Shaping a nanobody around a target glutamine

A glutamine juts from a helix of the target, a DUF2508 domain-containing protein, offering an amide that can both give and accept hydrogen bonds. Around it lie greasy side chains, glutamates and loops. Nothing here is measured in a lab: the structures are predicted, and each outcome is a computed judgment of the interface.

The target sequence: MEELHAWRSRHHNFKIELLKLSKKIEETENTSDILFYQEICEKYAYHLKKIESACYDKVGVTICGCNFNPEHCTD

The starting nanobody: EVQLVESGGGLVQAGGSLRLSCAASGFTSDILTEYWYRQAPGKQRVVVASIWRSGLIIYSNSVKGRFTISRDNAKNTVYLQMNSLKPEDTAVYYCARLTADGDIARKHWGQGTQVTVSS

Numbering runs sequentially along each chain, with no antibody scheme. That glutamine is the target's Gln38, and at the start it hydrogen bonds to CDR1, the nanobody's first binding loop. CDR2 lies against target Ile25, Cys41 and Glu42, while the CDR3 backbone pairs with target Glu29 and Thr31. Every edit is made to the nanobody, beginning from the best version so far, the working design.

Q: What comes of D30S+T33Q+W52F+T99V? Thr33 in CDR1 hydrogen bonds to target Gln38, Trp52 in CDR2 covers target Ile25, Gln38 and Cys41, and Asp30 and Thr99 have no lasting contact.

A: The design ranks higher and becomes the working design. In a shifted pose, Phe52 meets target Leu18 and Glu42, and Gln33 only grazes Gln38. The smaller ring may let the nanobody settle differently, but no single edit can take the credit.

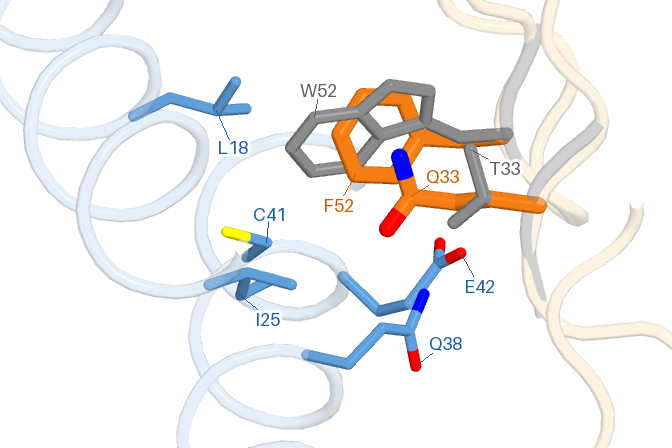
W52F and T33Q near target Leu18, Gln38 and Glu42, with old side chains gray, new ones orange and target residues blue. In every panel, a dashed line is a polar contact in that particular model; some don't hold up in repeat predictions, and the text doesn't count them.

Q: How does Y35N+L56D+Y59K+G102I fare? Leu56 in CDR2 rests on target Ala45 and Leu48, Tyr35 and Gly102 brush target Glu26 and Leu35 respectively, and Tyr59 has no steady partner.

A: It ranks far lower, with no reliable pose. One plausible cause is Asp56, which brings a negative charge to a nonpolar patch.

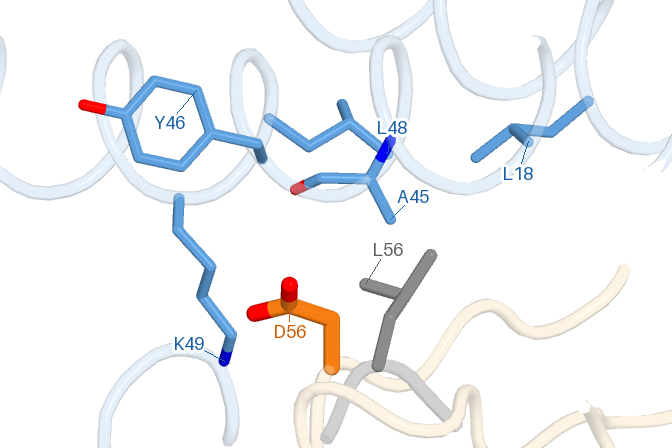
L56D beside target Ala45 and Leu48.

Q: What about Q33V+I104T? Gln33 grazes target Gln38, and Ile104 in CDR3 leans on target Thr31 and Ser32.

A: This pair ranks higher and is carried forward. The pose moves again, leaving Val33 lightly against target Ile25 and Gln38, and Thr104 lightly against Glu29 and Thr31. Threonine may suit that polar loop, though such faint contacts do not explain the gain.

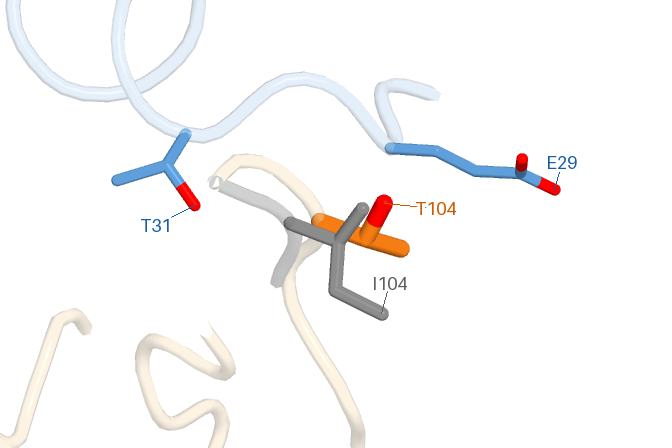
I104T beside target Glu29 and Thr31.

Q: Where does L32N+A105K+K107Y land? Leu32 in CDR1 nestles among target Thr31, Ile34 and Leu35, its backbone bonded to Gln38. In CDR3, Ala105 pairs backbones with target Glu29, and Lys107 skims Glu26.

A: Far lower, and the nanobody cannot be placed with confidence. Asparagine probably gives up leucine's greasy fit, and a long lysine may crowd the backbone pairing.

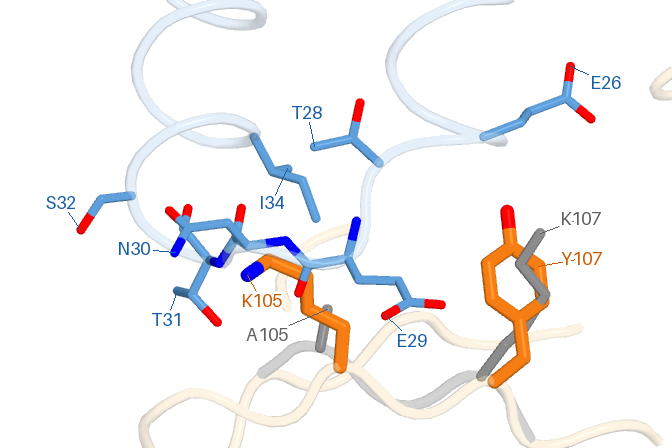
A105K and K107Y near target Glu26, Glu29 and Thr31.

Q: What happens with Y35N+F52Y+D103E? Tyr35 lies against target Glu26, Phe52 now covers target Ile25, Gln38 and Cys41, and Asp103 bonds through its backbone to target Thr31.

A: The ranking is about level, so the working design stays. Tyr52 keeps the ring contacts and adds a hydrogen bond to target Ser22, Asn35 loses touch, and Glu103 retains the backbone pairing. Gains and losses may cancel, or each may matter little.

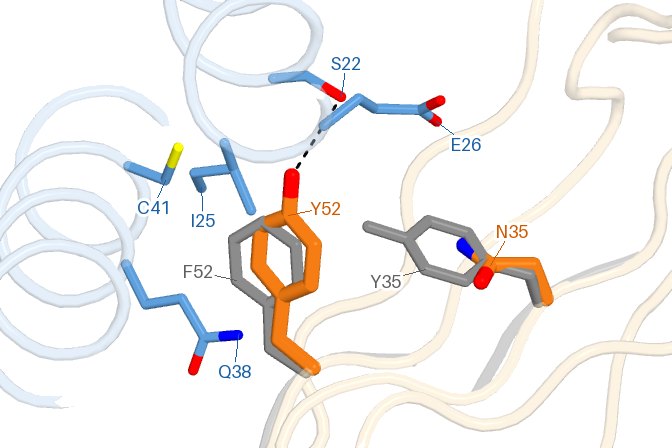
F52Y and Y35N with target Ser22, Glu26 and Gln38.

Q: And I58V+A100I? Ile58 in CDR2 sits on target Leu18, while Ala100 in CDR3 just reaches target Thr31.

A: The design ranks far lower and has no trustworthy pose. Valine may fall short of the helix, or the branched isoleucine may disturb CDR3; the two cannot be separated here.

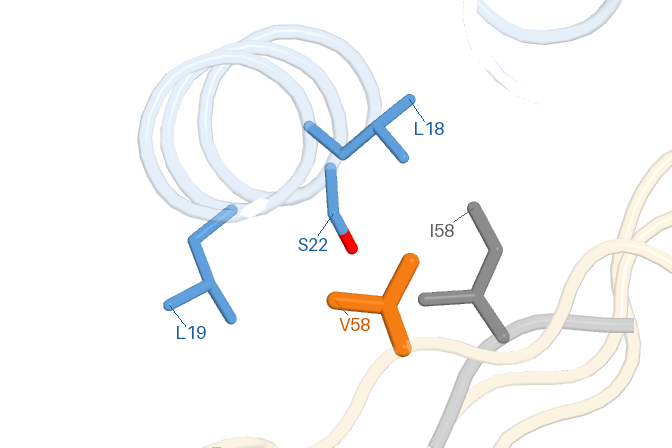
I58V near target Leu18, Leu19 and Ser22.

Q: What does L32S+V33S+F52L do? Leu32 contacts target Thr31, Ile34 and Leu35, Val33 brushes target Ile25 and Gln38, and Phe52 covers those two and Cys41.

A: It drops far down the ranking, with no dependable placement. All three side chains lose nonpolar surface, which likely thins the packing around target Gln38.

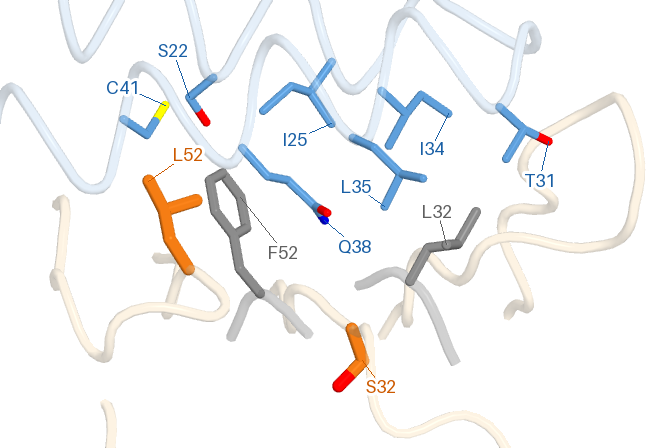
F52L and L32S with target Ile25, Leu35, Gln38 and Cys41.

Q: How about F52V+L56Y+Y59V, all in CDR2? Phe52 lies over target Ile25, Gln38 and Cys41, Leu56 over Cys41, Glu42 and Ala45, and Tyr59 skims target Leu19.

A: This one ranks far lower, its pose uncertain. Removing a ring at 52 and adding one at 56 may leave a hollow in one spot and crowd another.

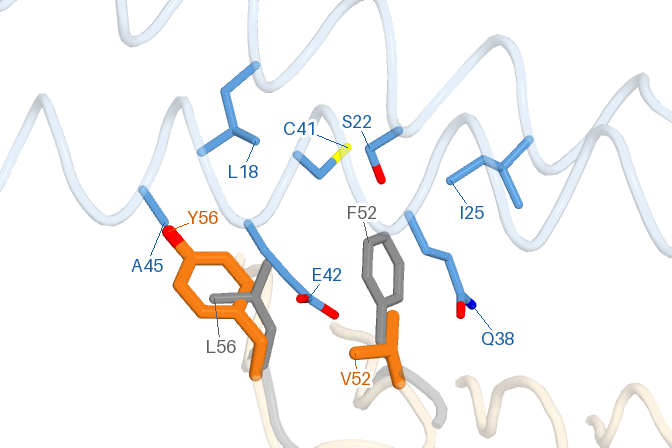
L56Y and F52V by target Gln38, Cys41, Glu42 and Ala45.

Q: What follows from T104Y+A105L? Thr104 lightly touches target Glu29 and Thr31, and Ala105 shares a backbone hydrogen bond with Glu29.

A: A far lower rank, and no convincing pose. Backbones must come close to pair, and two bulkier side chains could hold CDR3 away from the target loop.

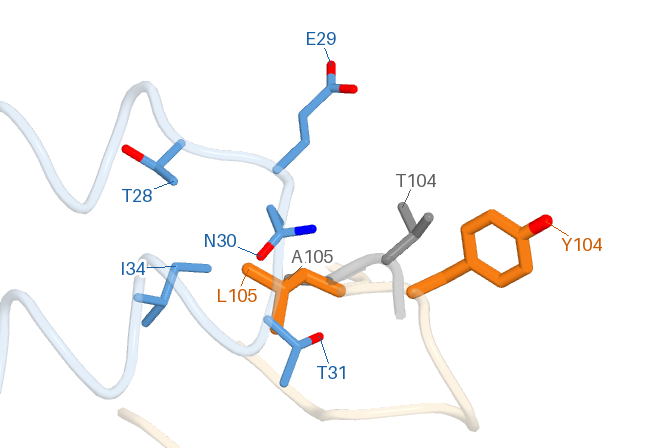
A105L and T104Y at target Glu29, Asn30 and Thr31.

Q: How does I31S+V33Q+R53D compare? The nanobody's Ile31 has no steady contact, Val33 grazes target Ile25 and Gln38, and Arg53 in CDR2 grazes target Leu35 and Gln38.

A: It ranks about the same and is not kept. The pose shifts and Gln33 hydrogen bonds to target Gln38, while Ser31 and Asp53 find no lasting partner. An extra hydrogen bond evidently does not guarantee a gain.

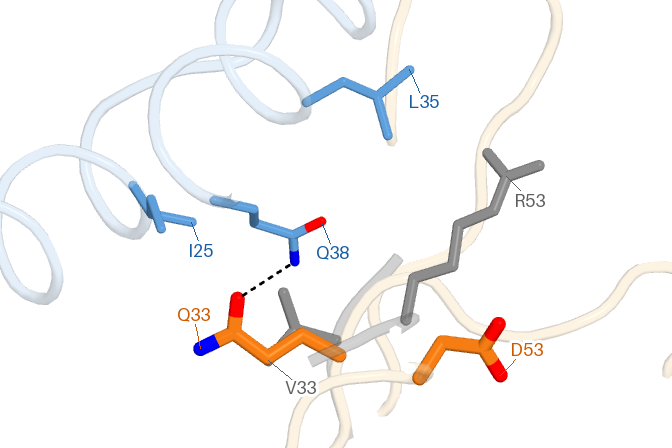
V33Q and R53D near target Ile25, Leu35 and Gln38.

Q: What is the effect of R53S+T104G? Both old residues make only glancing contact, Arg53 with target Leu35 and Gln38, and Thr104 with target Glu29 and Thr31.

A: The pair ranks far lower. The nanobody adopts a different pose, with Gly104 brushing target Tyr46 and Ser53 unengaged. Glycine may make CDR3 too flexible, since the lost contacts alone seem too slight to explain the fall.

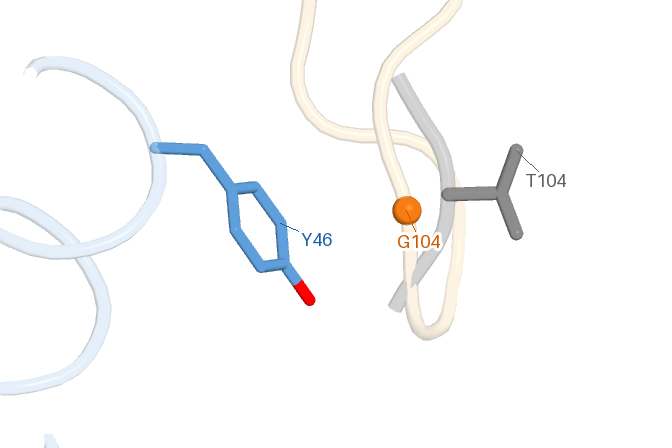
T104G with target Tyr46.

Q: Where does V33Q+R53N+A100P come out? Val33 skims target Ile25 and Gln38, Arg53 skims target Leu35 and Gln38, and Ala100 just meets target Thr31.

A: It ranks higher and takes over as the working design. Gln33 hydrogen bonds to target Gln38, Asn53 has no steady contact, and Pro100 still grazes Thr31. As the pose shifts, the nanobody's Tyr59 gains packing and backbone hydrogen bonds with target Asn67. V33Q also appeared in a level design, so the difference may lie in the accompanying edits, perhaps with proline stiffening CDR3.

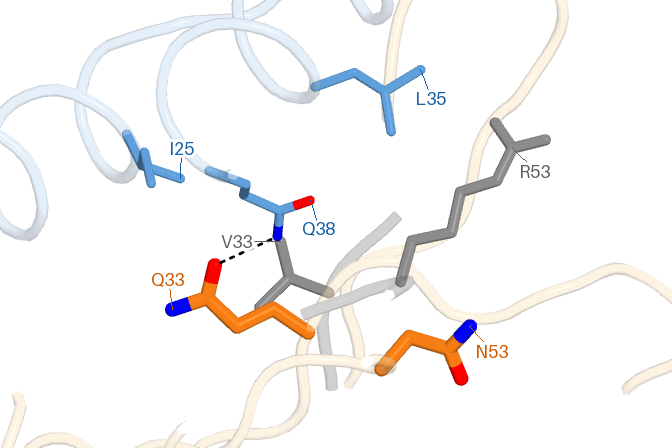
V33Q and R53N near target Ile25, Leu35 and Gln38.

Q: What about S30D+F52W+N53S? Phe52 rests on target Gln38 and Cys41, while the nanobody's Ser30 and Asn53 make no lasting contact.

A: The result ranks far lower, with no secure pose. Tryptophan was accommodated at the start, so any crowding would be specific to the newer arrangement. Ser53 is also a suspect, having featured in an earlier steep fall.

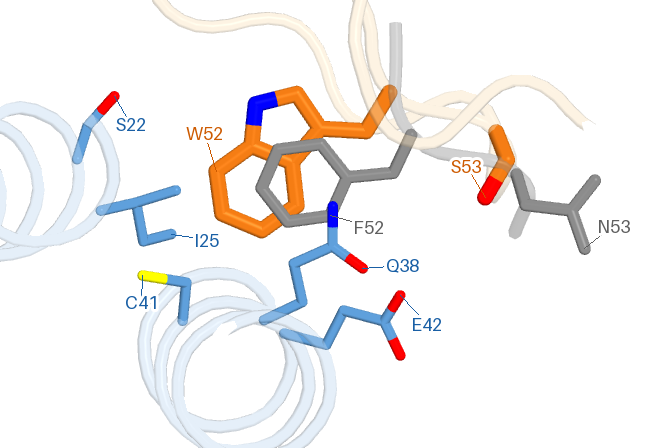
F52W and N53S by target Gln38, Cys41 and Glu42.

Q: How does F52V+S54R+Y59S turn out? Phe52 covers target Gln38 and Cys41, Ser54 hydrogen bonds to target Glu42, and Tyr59 lies against target Asn67 and Pro70, pairing backbones with the former.

A: It ranks lower. Arg54 forms a salt bridge with target Glu42, but Val52 holds only Gln38, and Ser59 leaves Asn67 for faint contact with target Lys15 and Leu19. The charge pair apparently cannot make up for the two missing rings.

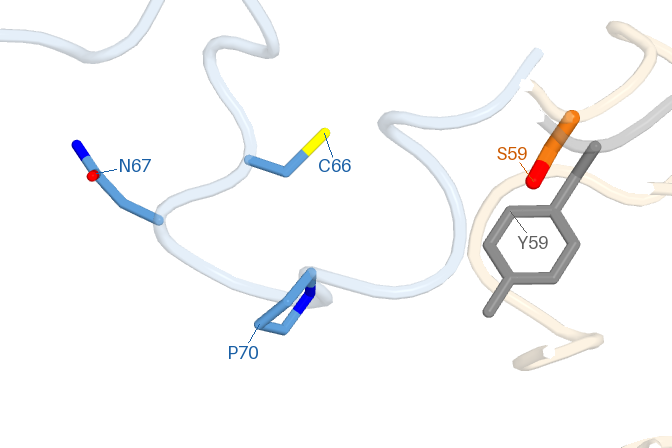
Y59S with target Cys66, Asn67 and Pro70.

Q: What does L32I+Q33N bring? Leu32 presses on target Leu35, and both its backbone and Gln33 hydrogen bond to target Gln38.

A: A far lower ranking. Neither new residue keeps a steady contact, the pose shifts, and Tyr59 lets go of target Asn67. The chemistry is similar, so shape probably matters: isoleucine branches nearer the backbone, and asparagine holds its amide closer in.

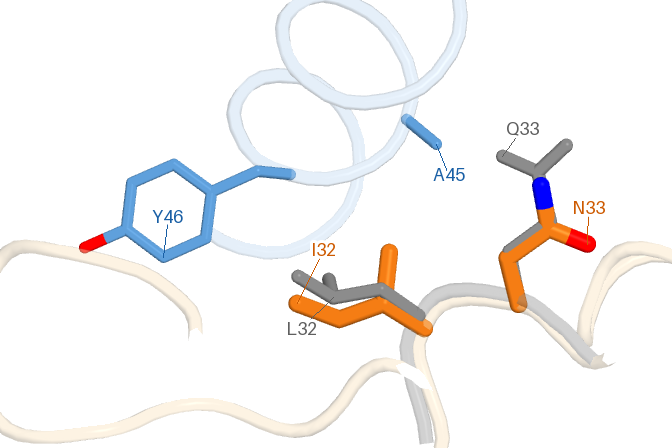
L32I and Q33N with target Ala45 and Tyr46.

Q: And I58L+L98K+P100L+A105V? Ile58 sits on target Ser22. In CDR3, Leu98 sits on target Ile34, Pro100 brushes Thr31, and the Ala105 backbone bonds to target Glu29 and Thr31.

A: This design ranks far lower. In a different pose, Leu58 meets target Lys15, Lys98 hydrogen bonds to target Gln38, Leu100 grazes target Leu35, and Val105 lies on target Ile34, Leu35 and Gln38. These new contacts seem a poor trade for CDR3's earlier fit along the loop.

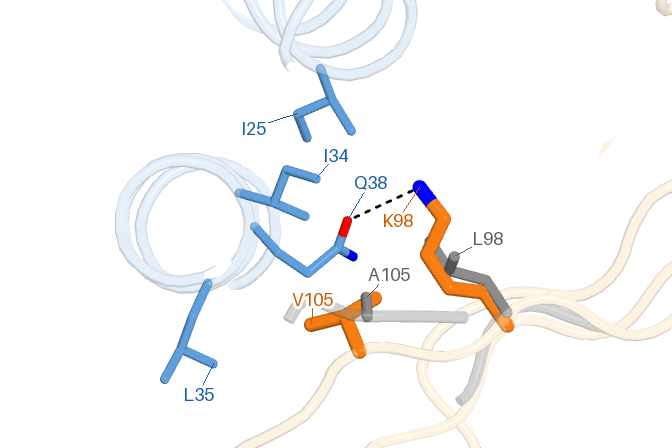
A105V and L98K near target Ile34, Leu35 and Gln38.

Q: What happens with Y35L+L56V+I58T+L98M? Tyr35 skims target Ile25 and Glu26, Leu56 covers target Cys41, Glu42 and Ala45, Ile58 meets target Ser22, and Leu98 meets target Ile34.

A: It ranks far lower, and no clear pose emerges. Reshaping several packing side chains at once may spoil the fit, though no one edit can be blamed.

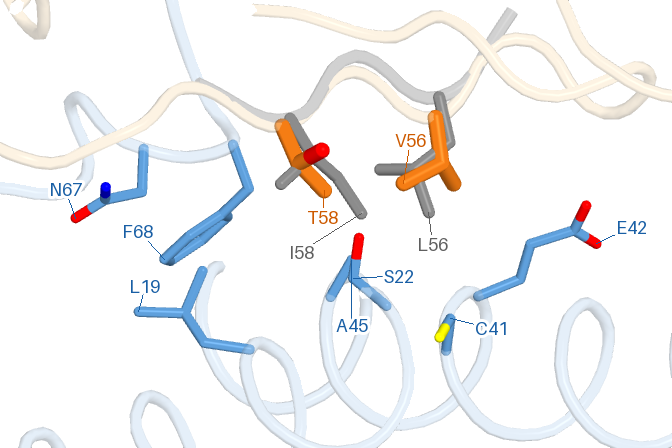
L56V and I58T by target Ser22, Cys41, Glu42 and Ala45.

The best design overall is the one produced by V33Q+R53N+A100P. Relative to the start it carries D30S+T33Q+W52F+R53N+T99V+A100P+I104T and ranks far higher, although its predicted interface is only moderately confident.

Its sequence: EVQLVESGGGLVQAGGSLRLSCAASGFTSSILQEYWYRQAPGKQRVVVASIFNSGLIIYSNSVKGRFTISRDNAKNTVYLQMNSLKPEDTAVYYCARLVPDGDTARKHWGQGTQVTVSS

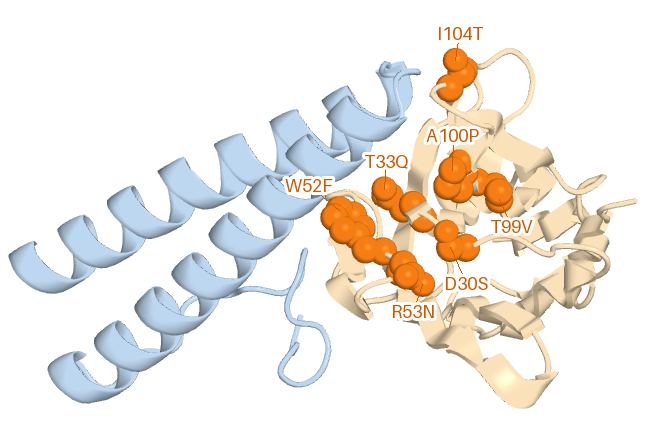
The whole final complex, with the target pale blue, the nanobody pale orange and side chains that differ from the start as orange spheres.

So what does this target want? The predictions favor a binder that surrounds target Gln38, with leucine at 32 to lie on target Leu35, glutamine at 33 to hydrogen bond, and phenylalanine at 52 to cover Gln38 and Cys41. Valine at 33 and tyrosine at 52 also appear workable. Nearby, they favor Ser54 bonding to target Glu42, the nonpolar Leu56, Ile58 and Leu98 against the helices, and Tyr59 along target Asn67. In CDR3 they favor a backbone that pairs with target Glu29 and Thr31, with proline at 100, threonine at 104 and a small alanine at 105.

The predictions disfavor designs that put polar or charged residues at the greasy positions, remove the ring at 52, enlarge 105 or place glycine at 104. Even mild swaps among leucine, isoleucine and valine feature in steep falls. Because the edits always came in groups, each of these preferences is an inference about modelled binding.